# Mutating a nanobody against a DUF736 protein

The starting design was a 113-residue nanobody set against a DUF736 domain-containing protein from Hyphomicrobiales.

Target sequence: MPNHLFEPTANGYAGRVRLFGIDEAIVLVGIDPSDAENAPAYRIHLDDEDGAEIGAAWKRVGERAGDYIALEIDSPLFLTVFRPALFQADDDGRTFRLAWKRPRQREDRS

Starting nanobody: QVQLQESGGGLVQPGGSLRLSCAASGTMDYDFYTGWYRQAPGKERELVASIFGYDEADYAESVEGRFTISRDNVKNTLYLQMNSLKPEDTAMYYCRDEFTDSWGQGTQVTVSS

Predicted structure:
């Protein structure tokens, strides 16, 4: 399987997170729409939809980089909460790429 | 390894506009920290604009309010919309992928009356 590529499922997305020392299958499972403030669109489960819930995800509109799905994974396997994003990677909507921001140093002029 | 190709440069009058494109090919698996740099003759290469995080942008003070960076993740293309161009914007413009430290070949922008 290609690194960090996700595929749509009937009610969400599925793929693999491969980071240094971590190699885990996860699934995003759609949640019924809610009027609650900041309600997630998906729950994140380990392995399959019966697996442990490890986080949530939200649909985001990106004015500069396009629409994406913001993930928040809060698992003891990570030093801190992991917040990658899922971007559409092809015209057909069959492939999505998981991306994560590089840690940024304190801002100064260099 | 990412390969980058800039296009869209040219000759334009002061106050005019240009849109630069940077087509990327290859693997961009982990990092959306990409940006535009420019180099005028006899000067060092300088950052013009970058996208970092998922949708955040950073601009050089000299171009803020006039230039806009954006990206199309399906086409793997980075854009720089340059408005209200000035003669001091004349330079060779390069795109760069910070993760792979890859540079394009550059596209020339000349602002002259």
């Amino acid at each position: 399987m290609p690194n960090h590529l996700f595929e749509p499922t009937a009610n969400g997305y599925a793929g693999r997170v491969r980071l240094f020392g971590i190699d885990e299958a996860i699934v995003l499972v759609g949640i019924d729409p809610s009027d609650a403030e900041n309600a997630p669109a998906y729950r994140i489960h380990l392995d399959d939809e019966d697996g442990a819930e490890i986080g949530a995800a939200w649909k985001r509109v990106g004015e500069r980089a396009g629409d994406y799905i913001a993930l928040e994974i809060d698992s003891p396997l990570f030093l801190t909460v992991f917040r990658p994003a899922l971007f559409q990677a092809d015209d057909d909507g069959r492939t999505f790429r998981l991306a994560w921001k590089r840690p940024r140093q304190r801002e100064d002029r260099s | 390894q990412v390969q980058l190709q800039e296009s869209g440069g040219g000759l334009v009058q002061p106050g005019g506009s240009l849109r630069l494109s940077c087509a990327a090919s290859g693997t961009m698996d982990y990092d959306f920290y990409t940006g535009w740099y420019r180099q005028a003759p006899g000067k060092e290469r300088e950052l013009v604009a970058s996208i970092f995080g998922y949708d955040e942008a950073d601009y050089a003070e000299s171009v803020e309010g006039r230039f806009t960076i954006s990206r199309d993740n399906v086409k793997n293309t980075l854009y720089l919309q340059m408005n209200s161009l000035k003669p001091e914007d004349t330079a060779m413009y390069y795109c760069r992928d910070e993760f792979t430290d890859s540079w394009g070949q550059g596209t020339q922008v000349t602002v002259s009356s």

All structures were modeled, and every binding outcome is a prediction drawn from the modeled interface, not a measurement. Numbering runs sequentially along each chain, without an antibody scheme.

In CDR2, Tyr54 lay against target Tyr68, Arg83, Pro84, Ala85, Phe87 and Trp100, and hydrogen-bonded to the backbone of Arg83 and Lys101. Binder Asp55 hydrogen-bonded to the target loop backbone from Glu63 to Ala65, and binder Ala57, Ser70, Arg71 and Asn73 gathered around the same loop. Framework Val74 reached target Gln88, Asp90 and Asp91, while binder Asp58 formed a salt bridge with target Arg104. In CDR1, Met28 met target Arg97 and Phe32 rested on target Ala99. In CDR3, Phe99 lay against target Arg102.

Each design was built on and compared with the template, meaning the best design up to that point.

## Design 1: F32L

Predicted affinity decreased with F32L. The CDR1 ring had rested on Ala99 in a target strand, and with the smaller leucine the nanobody had no reliable pose. Leucine may have filled that space less well.

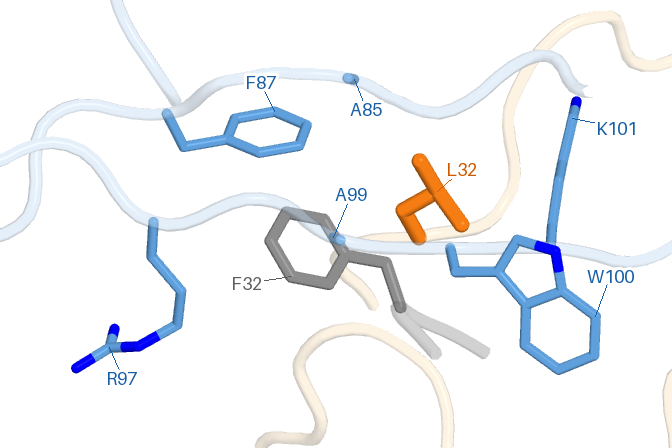
F32L near target Phe87, Ala99 and Trp100, with the old side chain gray, the new one orange and target residues blue. Only one of the repeated predictions is pictured each time, with dashes for its possible hydrogen bonds; the text goes by what most predictions agree on, which may be fewer bonds.

## Design 2: F99V

F99V was predicted to destabilize the complex. In CDR3, Phe99 had leaned on target Arg102, a natural partner for an aromatic ring. Valine is shorter and has no ring, and the model could not place this variant with confidence.

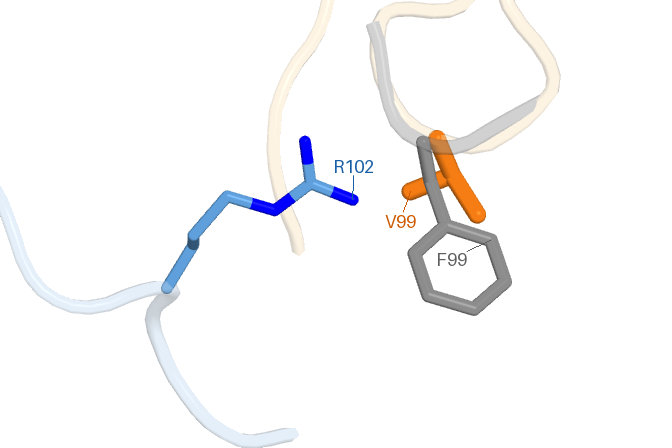
An overlay of F99V beside target Arg102.

## Design 3: Y30I+D55H

The pair Y30I+D55H was computed to be unfavorable. Tyr30 in CDR1 had no lasting target contact, whereas Asp55 in CDR2 hydrogen-bonded to the target's Glu63–Ala65 backbone. The pose became uncertain. Histidine may fit that loop poorly, but this design could not separate the two mutations.

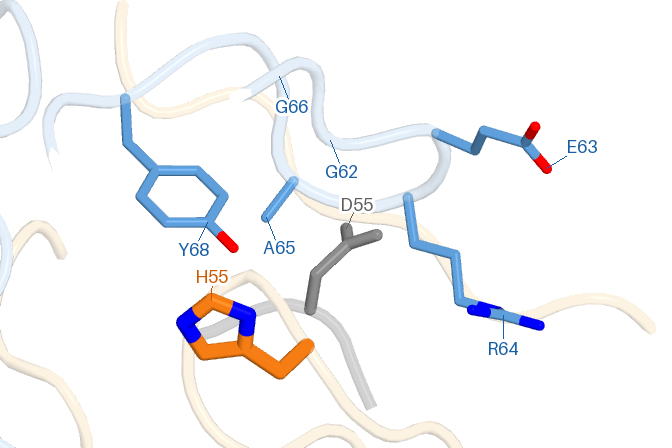
An overlay of D55H at target Glu63, Arg64 and Ala65.

## Design 4: D55L

With D55L, predicted affinity was lower. Leucine is close to aspartate in shape, but its side chain cannot accept hydrogen bonds from the loop around target Arg64. No dependable pose emerged, suggesting that this site needs the carboxylate's chemistry.

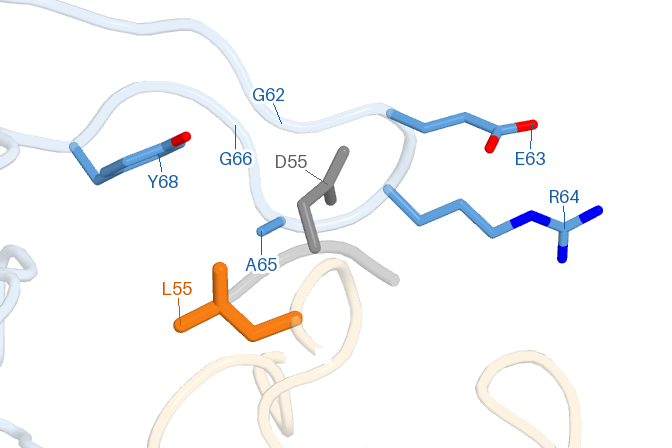
D55L among target Gly62, Glu63, Arg64 and Ala65.

## Design 5: Y33D

Y33D increased predicted affinity and became the template. Tyr33 in CDR1 had made no consistent target contact, and Asp33 only grazed target Lys101. So light a contact explains little, although an acid plausibly suits a target stretch containing Lys101, Arg102 and Arg104.

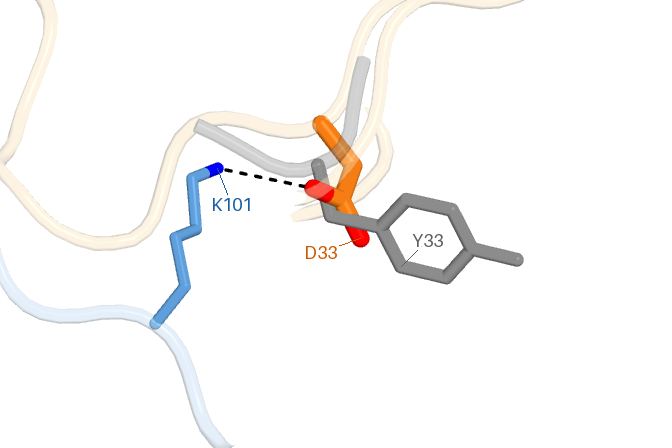
Y33D beside target Lys101.

## Design 6: F99V

On the Asp33 template, F99V was computed to be strongly unfavorable. Phe99 no longer made steady contact with the target, yet shortening it again left the pose unresolved. Direct contacts did not account for the loss.

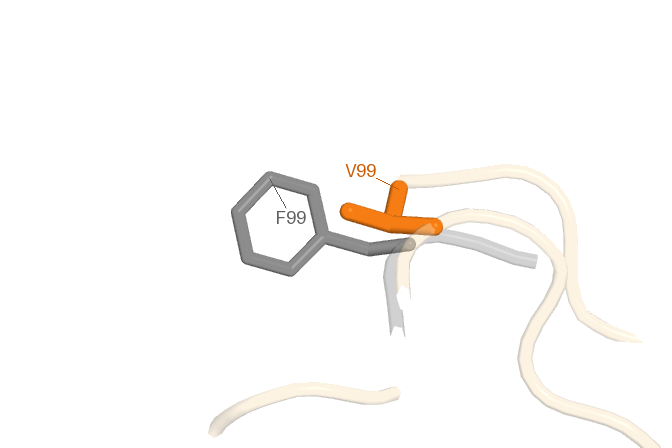
An overlay of F99V, with no target residue close enough to draw.

## Design 7: F32L

Predicted affinity fell sharply when F32L was added to the Asp33 template. Phe32 also lacked a stable target contact in this background, and the leucine variant could not be positioned reliably. The ring may have supported CDR1's shape, but the contacts gave no explanation.

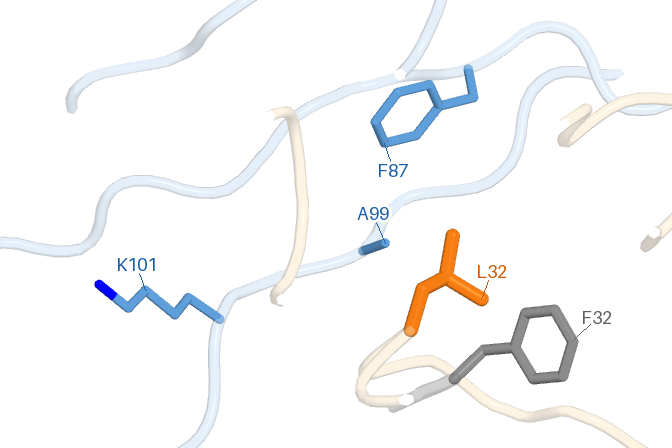
F32L near target Phe87, Ala99 and Lys101.

## Design 8: Y30I

Y30I on its own lowered predicted affinity. In this template, Tyr30 had come to lie against target Trp100. Branched isoleucine offers neither a flat face nor a polar tip, and either loss might explain why no convincing pose was found.

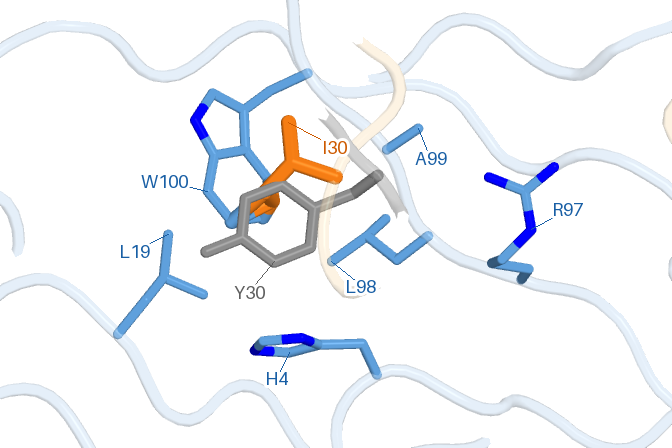
Y30I near target Arg97, Ala99 and Trp100.

## Design 9: Y54L

Y54L was predicted to destabilize the complex severely. Tyr54 had nestled among target Tyr68, Pro84, Ala85, Phe87 and Trp100 while hydrogen-bonding to the backbone of Arg83 and Lys101. The leucine variant had no clear pose. This site probably needs a large ring, a hydroxyl or both, and leucine supplies neither.

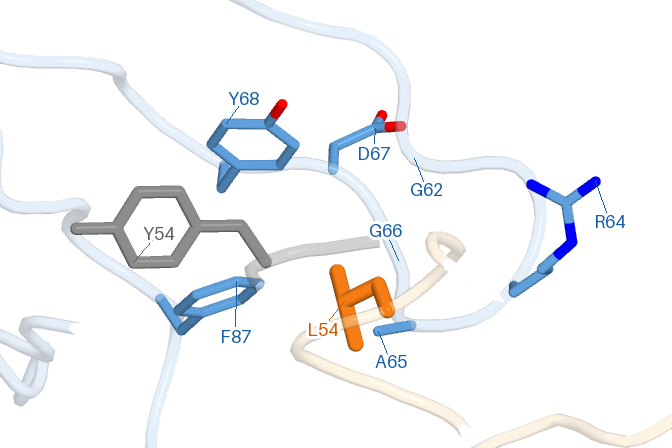
An overlay of Y54L near target Arg64, Tyr68 and Phe87.

## Design 10: M28T

A large drop in predicted affinity followed M28T. Met28 in CDR1 had only brushed target Arg97, but with threonine the placement became uncertain. That contact seemed too slight to explain the drop; a β-branched residue may instead have altered the loop.

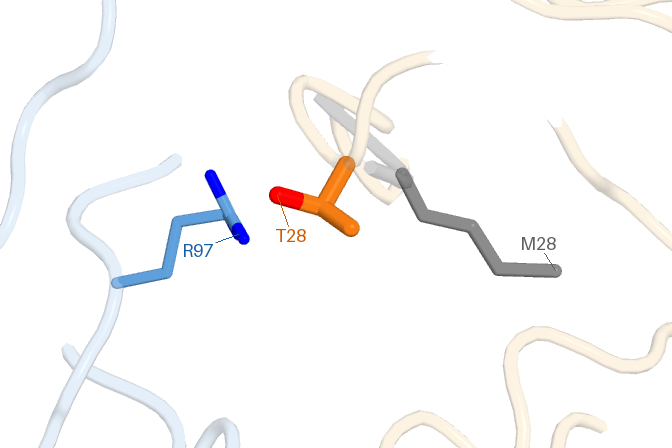
M28T beside target Arg97.

## Design 11: F32L+F99V

F32L+F99V greatly increased predicted affinity, and both mutations joined Asp33 in the template. Neither phenylalanine had been in steady contact with the target. Now Leu32 packed against target Phe87, while Val99 lay against target Arg102 and formed a main-chain hydrogen bond with target Gln105. Elsewhere, binder Ile51 gained contact with target Arg64, and binder Asp101 with target Arg106.

Each mutation alone had been computed to be strongly unfavorable on the same template, so the gain belonged to the pair. Perhaps both rings had to go before CDR1 and CDR3 could settle against the target.

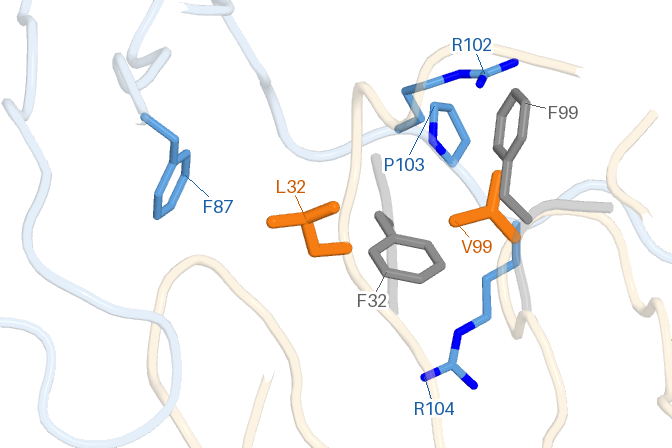
An overlay of F32L+F99V with target Phe87, Arg102, Pro103 and Arg104.

## Design 12: Y30F

Predicted affinity was much lower with Y30F. Tyr30 had been lightly touching target Ala99 and Arg102, and removing just its hydroxyl left no trustworthy pose. As with isoleucine, a wholly nonpolar side chain seemed ill suited to this position, though no specific hydrogen bond explained it.

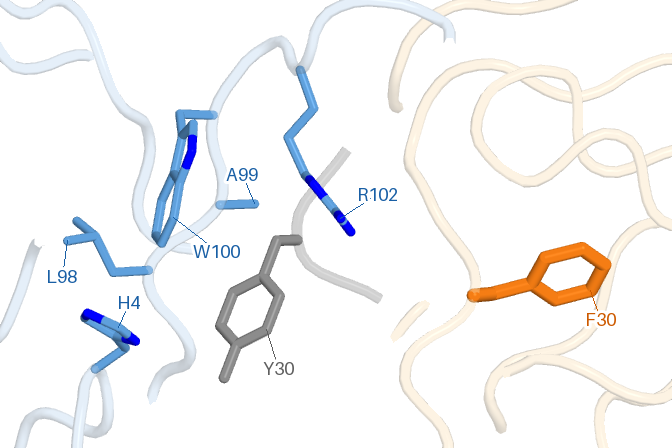
An overlay of Y30F near target Ala99, Trp100 and Arg102.

## Design 13: T27E

T27E was computed to be highly unfavorable. Thr27 in CDR1 had no persistent target partner, and the glutamate variant did not settle into a defined pose. The contacts left this unexplained, but extra negative charge was evidently not enough, even against an arginine-rich surface.

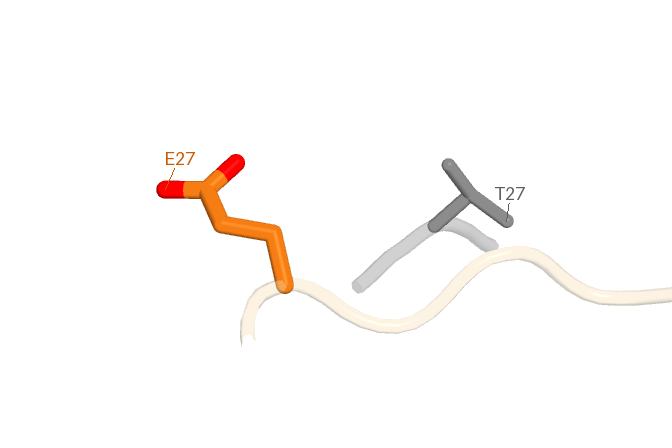
An overlay of T27E, with no target residue close enough to draw.

## Design 14: A57G

A57G decreased predicted affinity. Ala57 in CDR2 had packed against target Arg64, which glycine hardly reached. Binder Asp55 also lost a salt bridge to Arg64, and binder Tyr54 lost its packing against target Lys101. The methyl group probably helped hold the arginine in place or kept CDR2 firm.

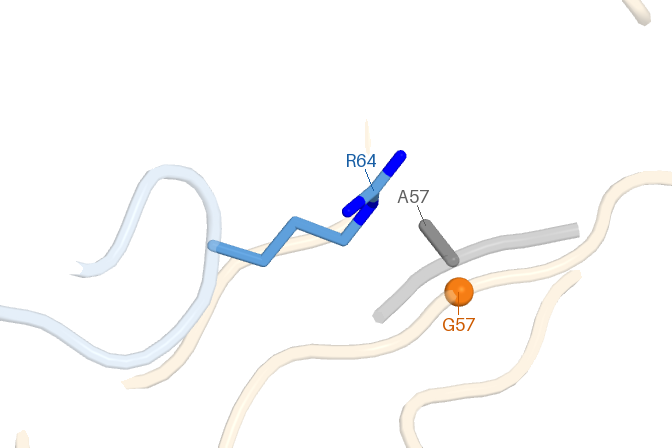
A57G beside target Arg64.

## Design 15: Y30Q

Y30Q was predicted to stabilize the complex and was carried into the template. Tyrosine had skimmed target Ala99 and Arg102, while glutamine made similarly faint contact with target Phe87, Arg97 and Ala99. These contacts did not explain the gain. Together with the isoleucine and phenylalanine variants, the result suggested that position 30 preferred a polar tip and did not need a ring.

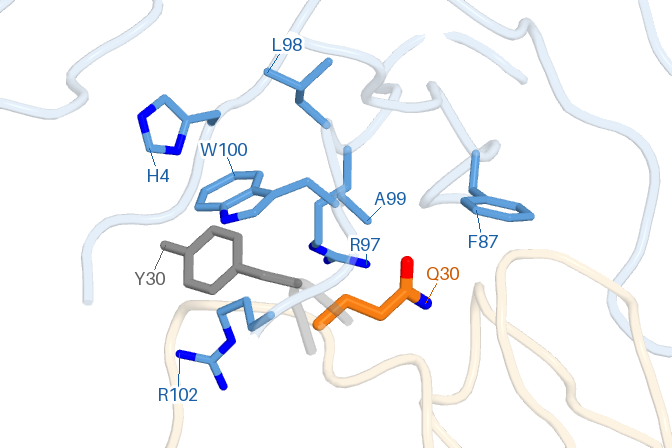
Y30Q near target Phe87, Arg97, Ala99 and Arg102.

## Design 16: D29S

With D29S, predicted affinity decreased steeply. Asp29 in CDR1 had formed a salt bridge with target Arg102, whereas neutral serine found no regular partner. The pose shifted, and binder Asp33 lost a salt bridge to target Arg104. Binder Glu98 also came away from Arg104, and binder Arg71 from target Ala65. The Asp29 charge pair probably helped position the wider interface.

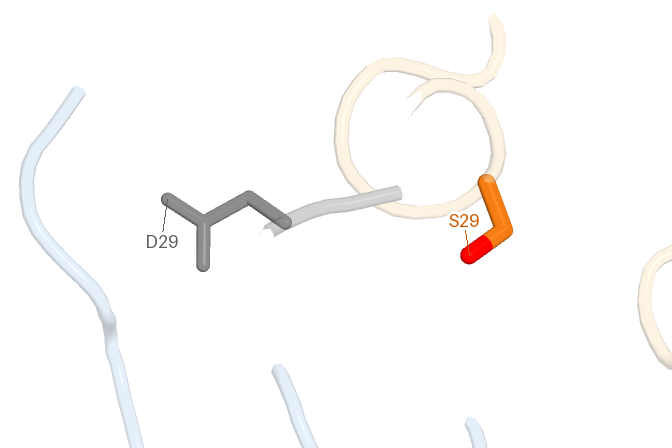
An overlay of D29S, with no target residue close enough to draw.

## The resulting nanobody

Design 15 was the best overall, carrying Y30Q+F32L+Y33D+F99V. Its predicted affinity was far higher than that of the starting design, and its interface was modeled with confidence.

Final sequence: QVQLQESGGGLVQPGGSLRLSCAASGTMDQDLDTGWYRQAPGKERELVASIFGYDEADYAESVEGRFTISRDNVKNTLYLQMNSLKPEDTAMYYCRDEVTDSWGQGTQVTVSS

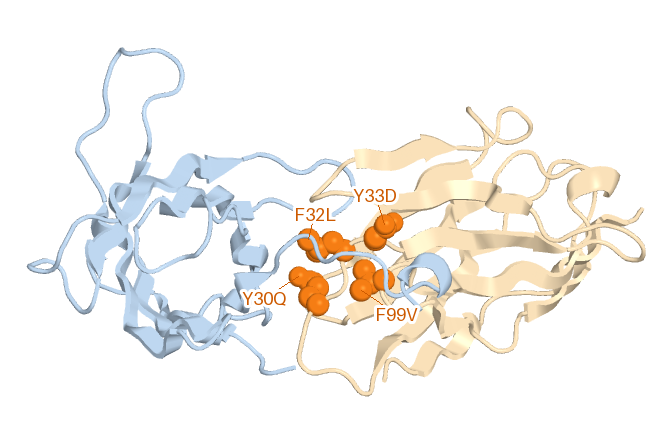
The whole final complex, with the target pale blue, the binder pale orange and side chains that differ from the start as orange spheres.

## What this target wants from a binder

The predictions favored a CDR2 anchor. Binder Tyr54 supplied a hydrogen-bonding aromatic side chain for the site around target Tyr68, Phe87 and Trp100. Binder Asp55 engaged both the backbone and the charge of the Arg64 loop, supported by a small methyl group at Ala57. Binder Ile51, Arg71 and Asn73 also met that loop, though they were never varied.

Along the target's basic tail, the models favored well-placed acids. Binder Asp29 and Asp31 paired with target Arg102, Asp33 with Arg104, and Glu98 with Arg106. Of these, only positions 29 and 33 were tested. Binder Arg96 remained near target Arg106, a possible repulsion that was not explored.

Leucine at binder position 32, finally against target Ala99 and Trp100, and valine at 99, against target Arg102, were favored only together. Position 30 did best with polar glutamine. The predictions argued against leucine at 54 or 55, glycine at 57, nonpolar residues at 30 and removing the charge at 29. They also disfavored glutamate at 27 and threonine at 28, even though those positions made little or no target contact.